# Nanobody variants against a CoA-binding domain-containing protein

The target is a CoA-binding domain-containing protein from Chloroflexota.

Target sequence: MNPDQNYSIIIDKIFGSTNAIAIVGLSDDPTRPSYRIGSYLIDNGYKVIPVNPKINFVLGQKSYPDLLKIPDQIDMVNIFRRSELVKPIVEEAIKIGVKSIWMQDGIEDSNAAKIATEAGIMVIMDDCIYRQHKLKSVKPN

Starting nanobody, numbered sequentially along the chain: QLQLVESGGGLVQAGGSMRLSCAASRNIKHYETGWHRQAPGKQRELVAKIVNRYTIYADSVKGRFTISRDNTKNTVYLQMNSLKVEDTAVYYCAAENVLEGLEYWGQGTQVTVSS

Backbone model:
């Protein structure tokens, strides 16, 4: 199987198993990608839970200081933190039993990804959930 | 600001091959990048596009055209094989930042396929 085709299949599986998304590093600045992407996901029916210790509320949602404080079940952790901060977030995601971890554009940690995949978690690195969601929802003309 | 410059177009006989290049002024890894074409009197149409790690082709070019990208050179290529007269068009390189709704286009390069 072509690696690119396998990657597309993994993305389909992730979207098919996702309702609740914790966004780590969701900003309260409407001009930032994390805010805009959070807003997009809410508009498309996802439950978005902000994780940012500097923020109490954003997008009408309570923000939590870390993943371990979220009382809800989480299907996906979407990460907007620079790569050197990823590993502890992945470790928390494993503890709470998420189905997938999605590192946004420019964010990757191959060692943390390996730990997550060995725990049975689907992992996307260095890609944009907005770009992929739009592509999967809209067919070319 | 992103600038795109196409090269490699020209005249080719039917059945021949040609490779187009599109040099970007900065890193394009996280853009949807690709090629569109516009034949005289027709609307511009998608030919091929790279979305991160996979590719999309128009049905009319599948199996004949191959898109690739070299992120170290900020360059997108279109290898066109088994060319037909109906492939004659101006070919445009495009890059899209989908989140921001921004599109960037090259000036176009003419490809003419003679019978």
């Amino acid at each position: 199987m072509n690696p690119d085709q396998n990657y597309s299949i993994i993305i389909d599986k992730i979207f098919g198993s996702t309702n609740a998304i914790a966004i780590v590093g969701l900003s309260d600045d409407p001009t930032r990608p994390s805010y805009r992407i959070g807003s997009y996901l809410i508009d498309n029916g996802y439950k978005v839970i902000p994780v940012n210790p500097k923020i109490n509320f954003v997008l009408g949602q309570k923000s939590y200081p870390d993943l371990l404080k979220i009382p809800d079940q989480i299907d996906m952790v979407n990460i907007f933190r620079r790569s050197e901060l990823v590993k502890p977030i992945v470790e928390e995601a494993i503890k709470i039993g998420v189905k997938s971890i999605w590192m946004q554009d420019g964010i990757e940690d191959s060692n943390a990804a390996k730990i997550a995949t060995e725990a049975g978690i689907m992992v996307i690195m260095d890609d944009c959930i907005y770009r992929q969601h739009k592509l999967k929802s809209v067919k070319p003309n | 600001q992103l600038q795109l410059v196409e090269s490699g177009g020209g005249l080719v006989q039917a059945g021949g091959s040609m490779r187009l290049s599109c040099a970007a002024s900065r890193n394009i890894k996280h853009y949807e990048t690709g090629w569109h074409r516009q034949a005289p009197g027709k609307q511009r149409e998608l030919v091929a596009k790279i979305v991160n790690r996979y590719t999309i082709y128009a049905d009319s070019v599948k199996g004949r055209f191959t898109i690739s990208r070299d992120n170290t050179k900020n360059t997108v290529y279109l290898q066109m094989n088994s060319l037909k007269v109906e492939d004659t068009a101006v070919y445009y390189c495009a890059a899209e930042n989908v989140l921001e709704g921004l599109e960037y286009w090259g000036q176009g390069t003419q490809v003419t396929v003679s019978s």

All structures and binding outcomes here are computed predictions, not measurements.

(1) H30F replaces the binder's His30 in CDR1, which lies against the target's Asp105 and Asp126 and hydrogen-bonds to Asp126 and, through its backbone, to Arg131. The design ranks worse than the start. It cannot be placed reliably on the target, possibly because phenylalanine offers the aspartates no polar group.

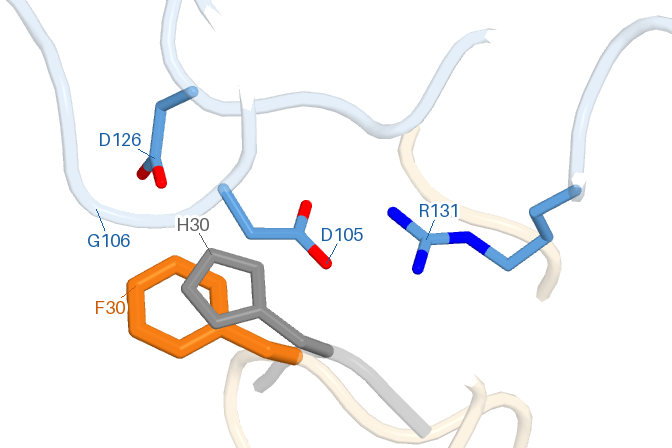
H30F laid onto the earlier design's pose, with the old side chain gray, the new one orange, and target residues Asp105, Gly106, Asp126 and Arg131 blue. The close-ups each come from a single predicted structure, whose polar contacts are dashed; the text counts only contacts that most of the models share.

(2) E32I changes Glu32 of CDR1, which rests against the target's Arg131. This design ranks worse, and its position on the target is uncertain. A purely hydrophobic side chain may be a poor neighbor for the charged arginine.

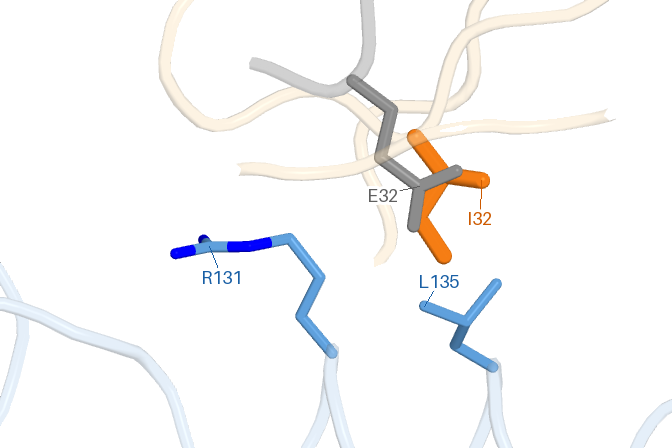
E32I with target residues Arg131 and Leu135.

(3) In CDR2, Y54N replaces a tyrosine that contacts the target's Leu135. The result is a worse ranking, with no dependable model of the complex. The small, polar asparagine probably covers the leucine less well.

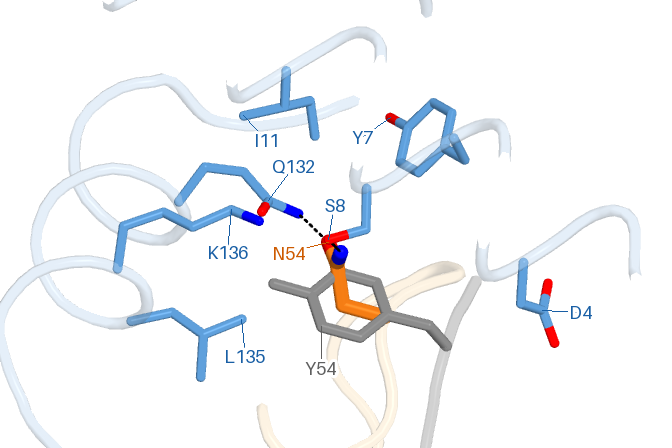
Y54N with target residues including Tyr7, Gln132 and Leu135.

(4) E32S puts serine in place of the binder's Glu32, next to the target's Arg131. It ranks worse. No clear binding geometry emerges, which suggests that being small and polar is not sufficient here.

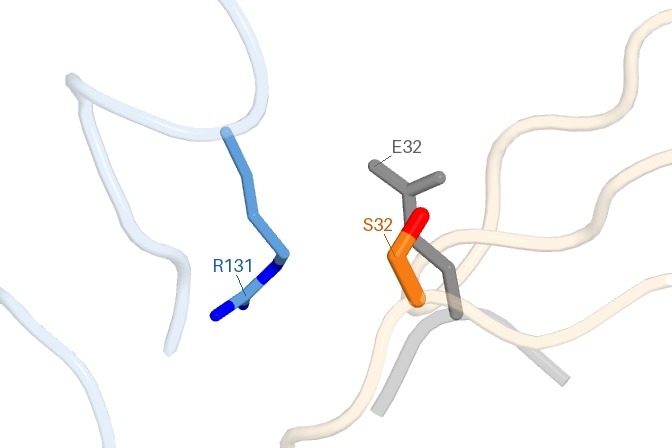
E32S with the target's Arg131.

(5) E32L exchanges the same glutamate, beside the target's Arg131, for leucine. The design ranks worse, leaving the start as the best design so far. Its placement is unresolved, and leucine, like isoleucine, may be too bulky a hydrophobic group for this site.

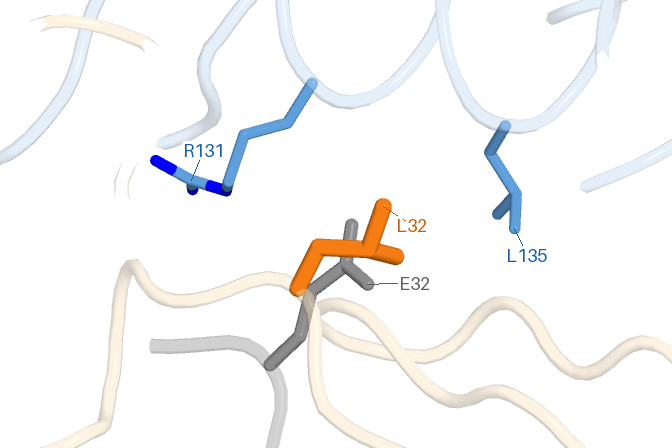
E32L with target residues Arg131 and Leu135.

(6) E32T introduces threonine where the binder's Glu32 meets the target's Arg131. This design ranks better, and the replacement is carried forward. Thr32 only grazes Arg131, while Val98 of CDR3 now leans on that arginine. Threonine's combination of compactness, branching and a hydroxyl may suit the site, although the contacts do not explain its advantage over serine or isoleucine.

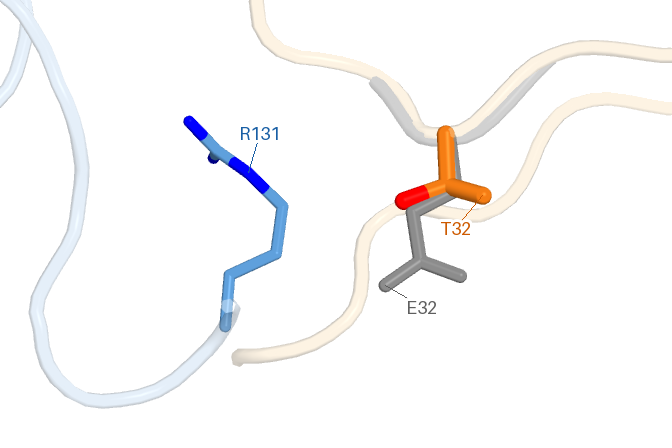
E32T with the target's Arg131.

(7) N52S shortens Asn52 of CDR2, which sits against the target's Asp127 and hydrogen-bonds to it and to the Asp126 backbone. The design ranks better and becomes the best design so far. Ser52 keeps the bond to Asp127 and trades Asp126 for the target's Gln132. A short side chain with a hydroxyl probably fits more easily among these polar groups.

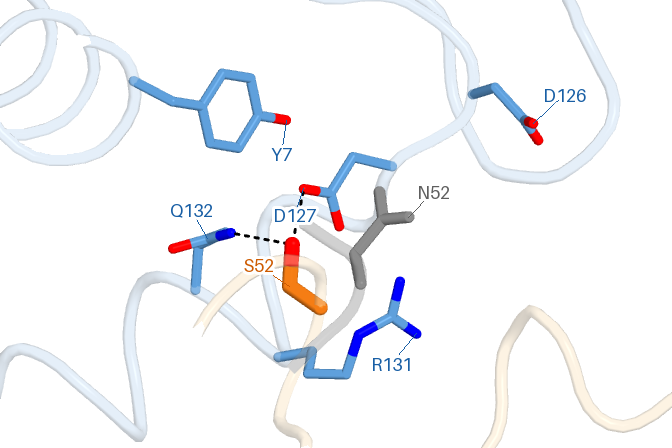
N52S with target residues including Asp126, Asp127 and Gln132.

(8) In CDR3, E100Y replaces a glutamate that forms a salt bridge with the target's Arg36. The ranking is better, so the replacement is kept. Tyr100 lies against Arg36 and hydrogen-bonds to the backbone of the target's Thr31, while the binder's Leu99 exchanges its backbone hydrogen bond to Arg36 for packing. Broader coverage of the arginine may outweigh the lost charge pair.

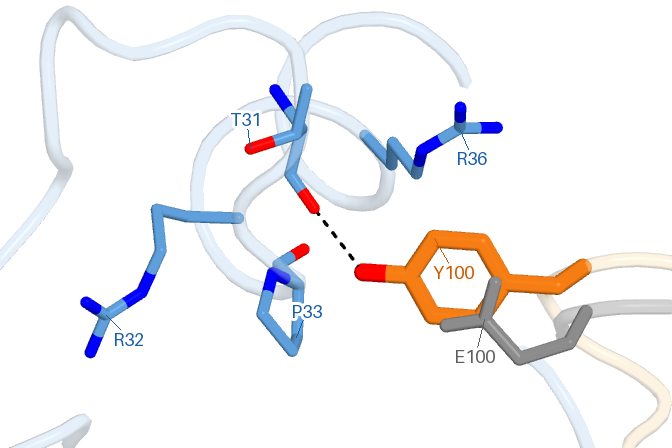
E100Y with target residues Thr31, Arg32, Pro33 and Arg36.

(9) Y54W enlarges the binder's Tyr54, which in the best design so far touches the target's Tyr7, Ser8, Gln132 and Leu135 and hydrogen-bonds to Gln132. The design ranks far worse. Its complex cannot be modelled with confidence, perhaps because the indole is too wide to fit between these helical residues.

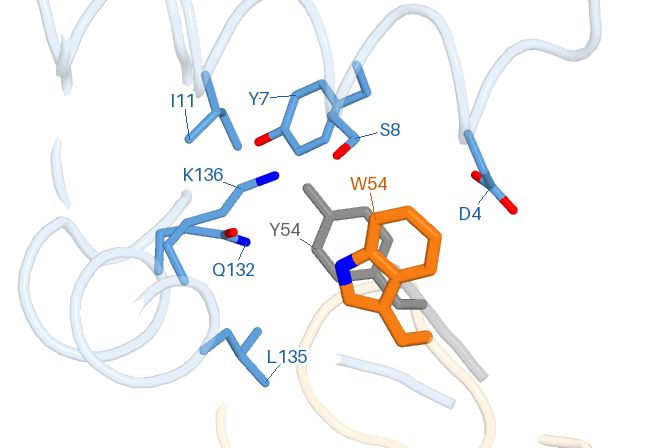
Y54W with target residues including Tyr7, Ser8, Gln132 and Leu135.

(10) L99T alters Leu99 of CDR3, which nestles against the target's Pro33, Arg36, Ile37 and Tyr130. It ranks far worse. Thr99 reaches the same residues, but its shorter, more polar side chain probably fills this largely hydrophobic patch poorly. The binder's Tyr100 also loses its bond to the target's Thr31 and meets Pro33, while neighboring Val98 gains contact with the target's Arg131.

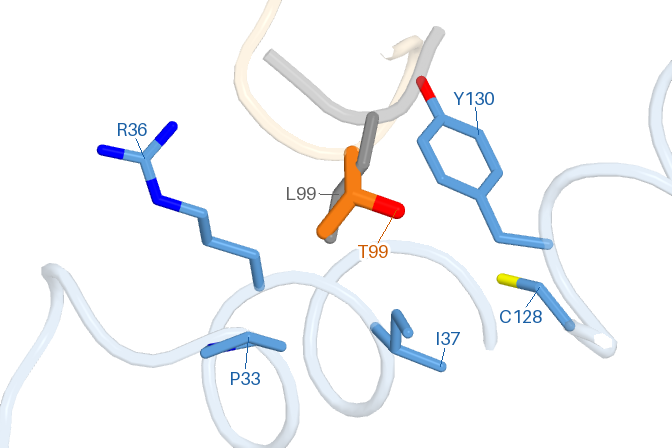
L99T with target residues including Pro33, Arg36, Ile37 and Tyr130.

(11) S52G/Y54L/V98S spans CDR2 and CDR3. Beforehand, Ser52 hydrogen-bonds to the target's Asp127 and Gln132, Tyr54 touches its Tyr7, Ser8, Gln132 and Leu135, and Val98 rests on its Tyr130. Together the replacements rank worse. Gly52 loses the serine's bonds, and Leu54 contacts Asp4, Tyr7 and Ser8 but leaves Gln132 and Leu135. New hydrogen bonds, from Ser98 to Tyr130 and from the binder's Val51 backbone to Gln132, apparently do not compensate, though no single replacement can be blamed.

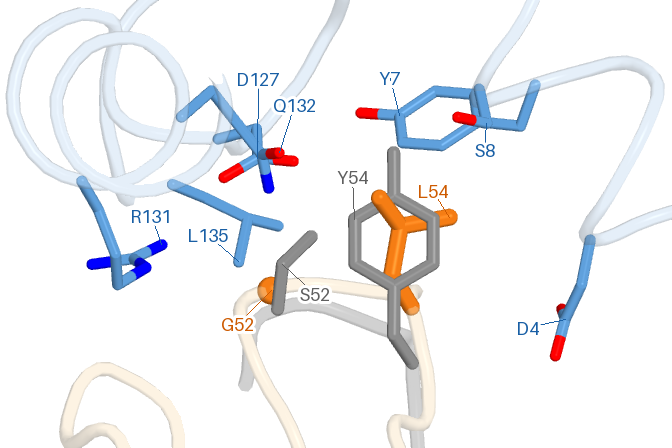
Y54L and S52G with target residues including Asp4, Tyr7, Ser8, Asp127 and Gln132.

(12) L99W places tryptophan where the binder's Leu99 meets the target's Pro33, Arg36, Ile37 and Tyr130. A far worse ranking follows. Trp99 exchanges Arg36 for the target's Cys128, and the binder's Tyr54 loses contact with the target's Tyr7. The large ring may shift the whole nanobody, suggesting that this patch selects for size as well as hydrophobicity.

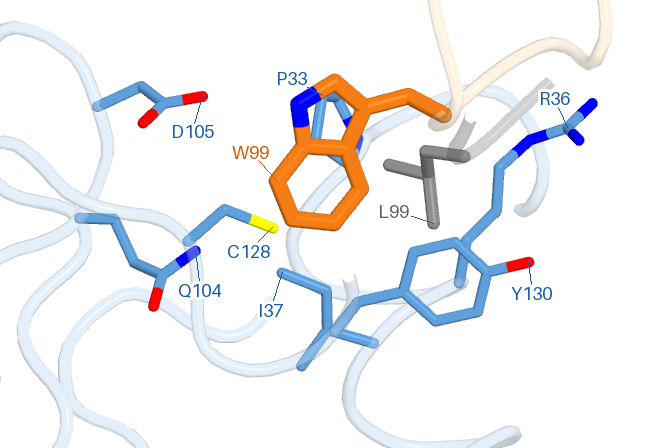
L99W with target residues including Pro33, Ile37, Cys128 and Tyr130.

(13) S52R replaces the CDR2 serine that hydrogen-bonds to the target's Asp127 and Gln132. This design ranks far worse and has no reliable placement. Although arginine could in principle pair with Asp127, it is probably too long for the space and may be repelled by the target's Arg131.

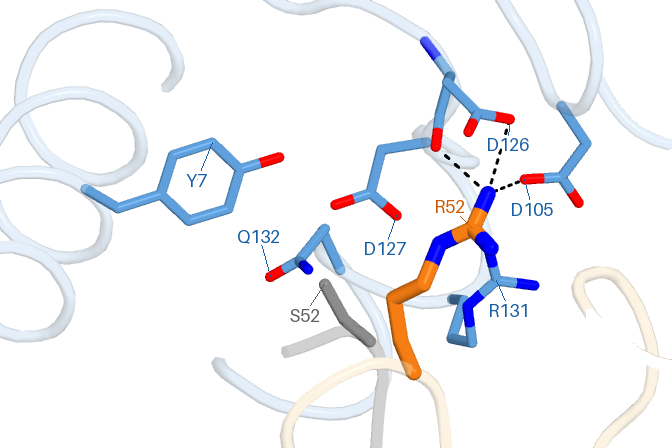
S52R with target residues including Asp127, Arg131 and Gln132.

(14) H30Y/L99V/Y100N changes CDR1 and CDR3. His30 engages the target's Asp105, Asp126 and Arg131, Leu99 covers the patch around its Ile37, and Tyr100 contacts its Thr31 and Arg36. The combination ranks far worse. Tyr30 retains the histidine's partners and adds a hydrogen bond to the target's Gly106 backbone, and the binder's Val98 gains Arg131. However, Val99 keeps only Pro33, and Asn100 scarcely reaches Arg36. Reduced CDR3 packing is a plausible cause, but the replacements are not tested separately.

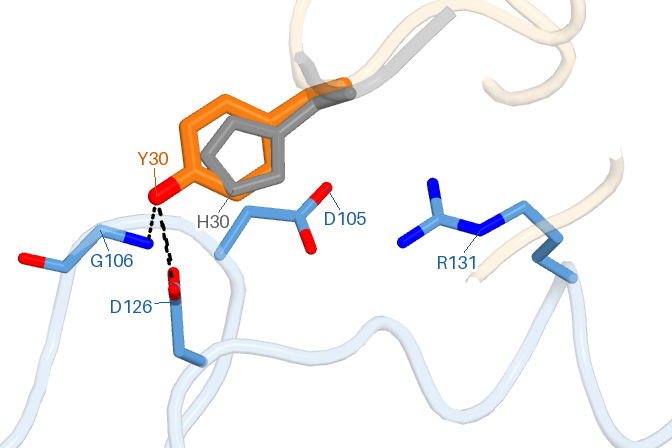
H30Y with target residues Asp105, Gly106, Asp126 and Arg131.

(15) R53K changes Arg53 of CDR2, which lies against the target's Tyr7. The design ranks about the same, and arginine is retained. Lys53 makes the same contact, so either long, positively charged side chain appears adequate beside the aromatic ring.

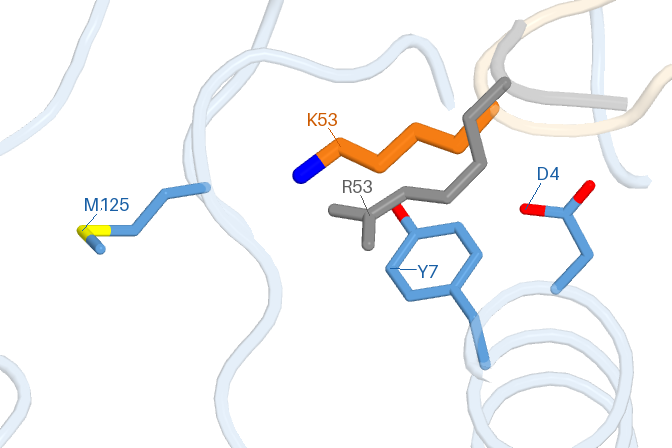
R53K with target residues Asp4, Tyr7 and Met125.

(16) Y100L replaces the CDR3 tyrosine that covers the target's Arg36 and bonds to its Thr31 backbone. It ranks worse. Leu100 touches the target's Pro33 and Arg36, and the binder's Leu99 regains its backbone bond to Arg36, but the Thr31 bond is gone. The loss of that bond, or of a flat ring against the arginine, may account for the decline.

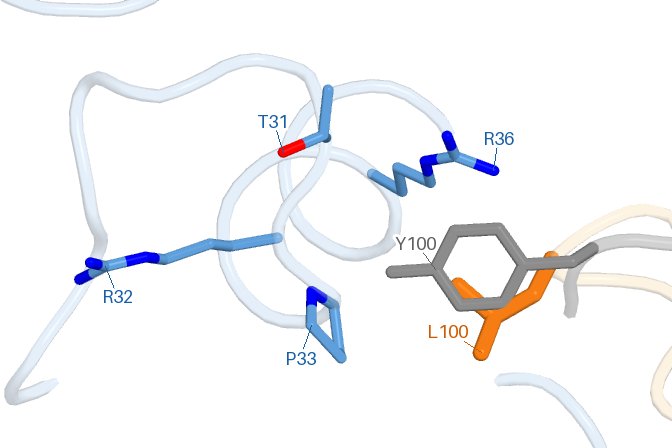
Y100L with target residues Thr31, Arg32, Pro33 and Arg36.

(17) Y31L/Y54I/Y100W alters each CDR. The binder's Tyr31 has no persistent target contact, whereas Tyr54 touches the target's Tyr7, Ser8, Gln132 and Leu135, and Tyr100 contacts its Thr31 and Arg36. The design ranks better, and all three replacements are kept. Leu31 likewise makes no lasting contact, Ile54 retains Tyr7, Ser8 and Leu135, and Trp100 covers the target's Pro33 and Arg36. Elsewhere in the binder, Ser52 gains a hydrogen bond to the target's Arg131, while Ile56 and Val98 meet its Leu135 and Lys134, respectively. A closer overall fit is a likely reason, though each replacement's share is unknown.

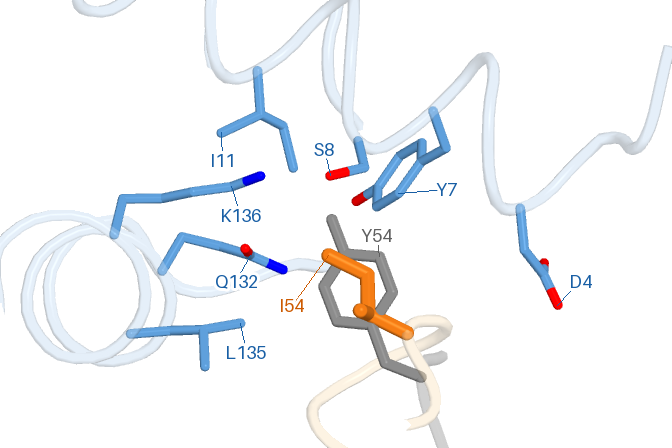
Y54I with target residues including Tyr7, Ser8, Gln132 and Leu135.

Design 17 is the best overall, carrying Y31L/E32T/N52S/Y54I/E100W relative to the start. It ranks far better than the starting nanobody, and its interface is predicted with confidence.

Final sequence: QLQLVESGGGLVQAGGSMRLSCAASRNIKHLTTGWHRQAPGKQRELVAKIVSRITIYADSVKGRFTISRDNTKNTVYLQMNSLKVEDTAVYYCAAENVLWGLEYWGQGTQVTVSS

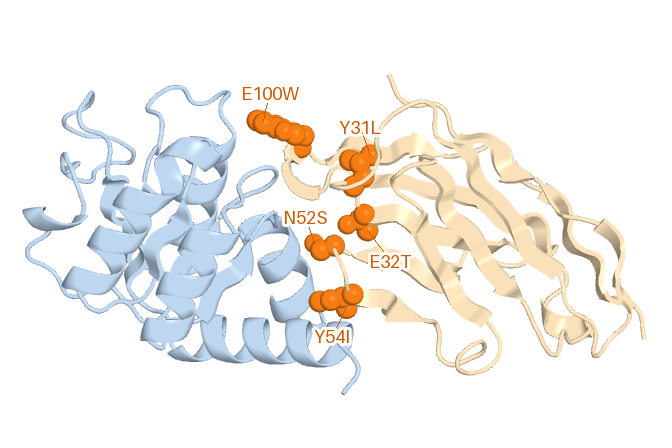
The final complex, with the target pale blue, the binder pale orange, and side chains that differ from the start as orange spheres.

The predictions favor a binder whose CDR3 packs closely over the target's Pro33, Arg36, Ile37 and Tyr130. Leucine is preferred at binder position 99, where threonine and tryptophan both rank far worse. Position 100 favors an aromatic ring against Arg36, with tyrosine supported on its own and tryptophan only in combination. Val98 extends this surface to the target's Arg131 and Lys134.

Around the target's Asp126 and Asp127, the predictions favor polar partners: a salt bridge from the binder's Lys29, which is never varied, and hydrogen bonds from His30 and the compact Ser52. Phenylalanine at 30 and arginine at 52 are disfavored. At binder position 32, threonine is preferred over glutamate, serine, isoleucine and leucine despite making little direct contact.

Along the helices bearing the target's Tyr7 and Leu135, the favored design presents hydrophobic Val51, Ile54 and Ile56, and position 53 tolerates either arginine or lysine. At position 54, the predictions favor tyrosine or, in the final combination, isoleucine, and weigh against both the small, polar asparagine and the bulky tryptophan.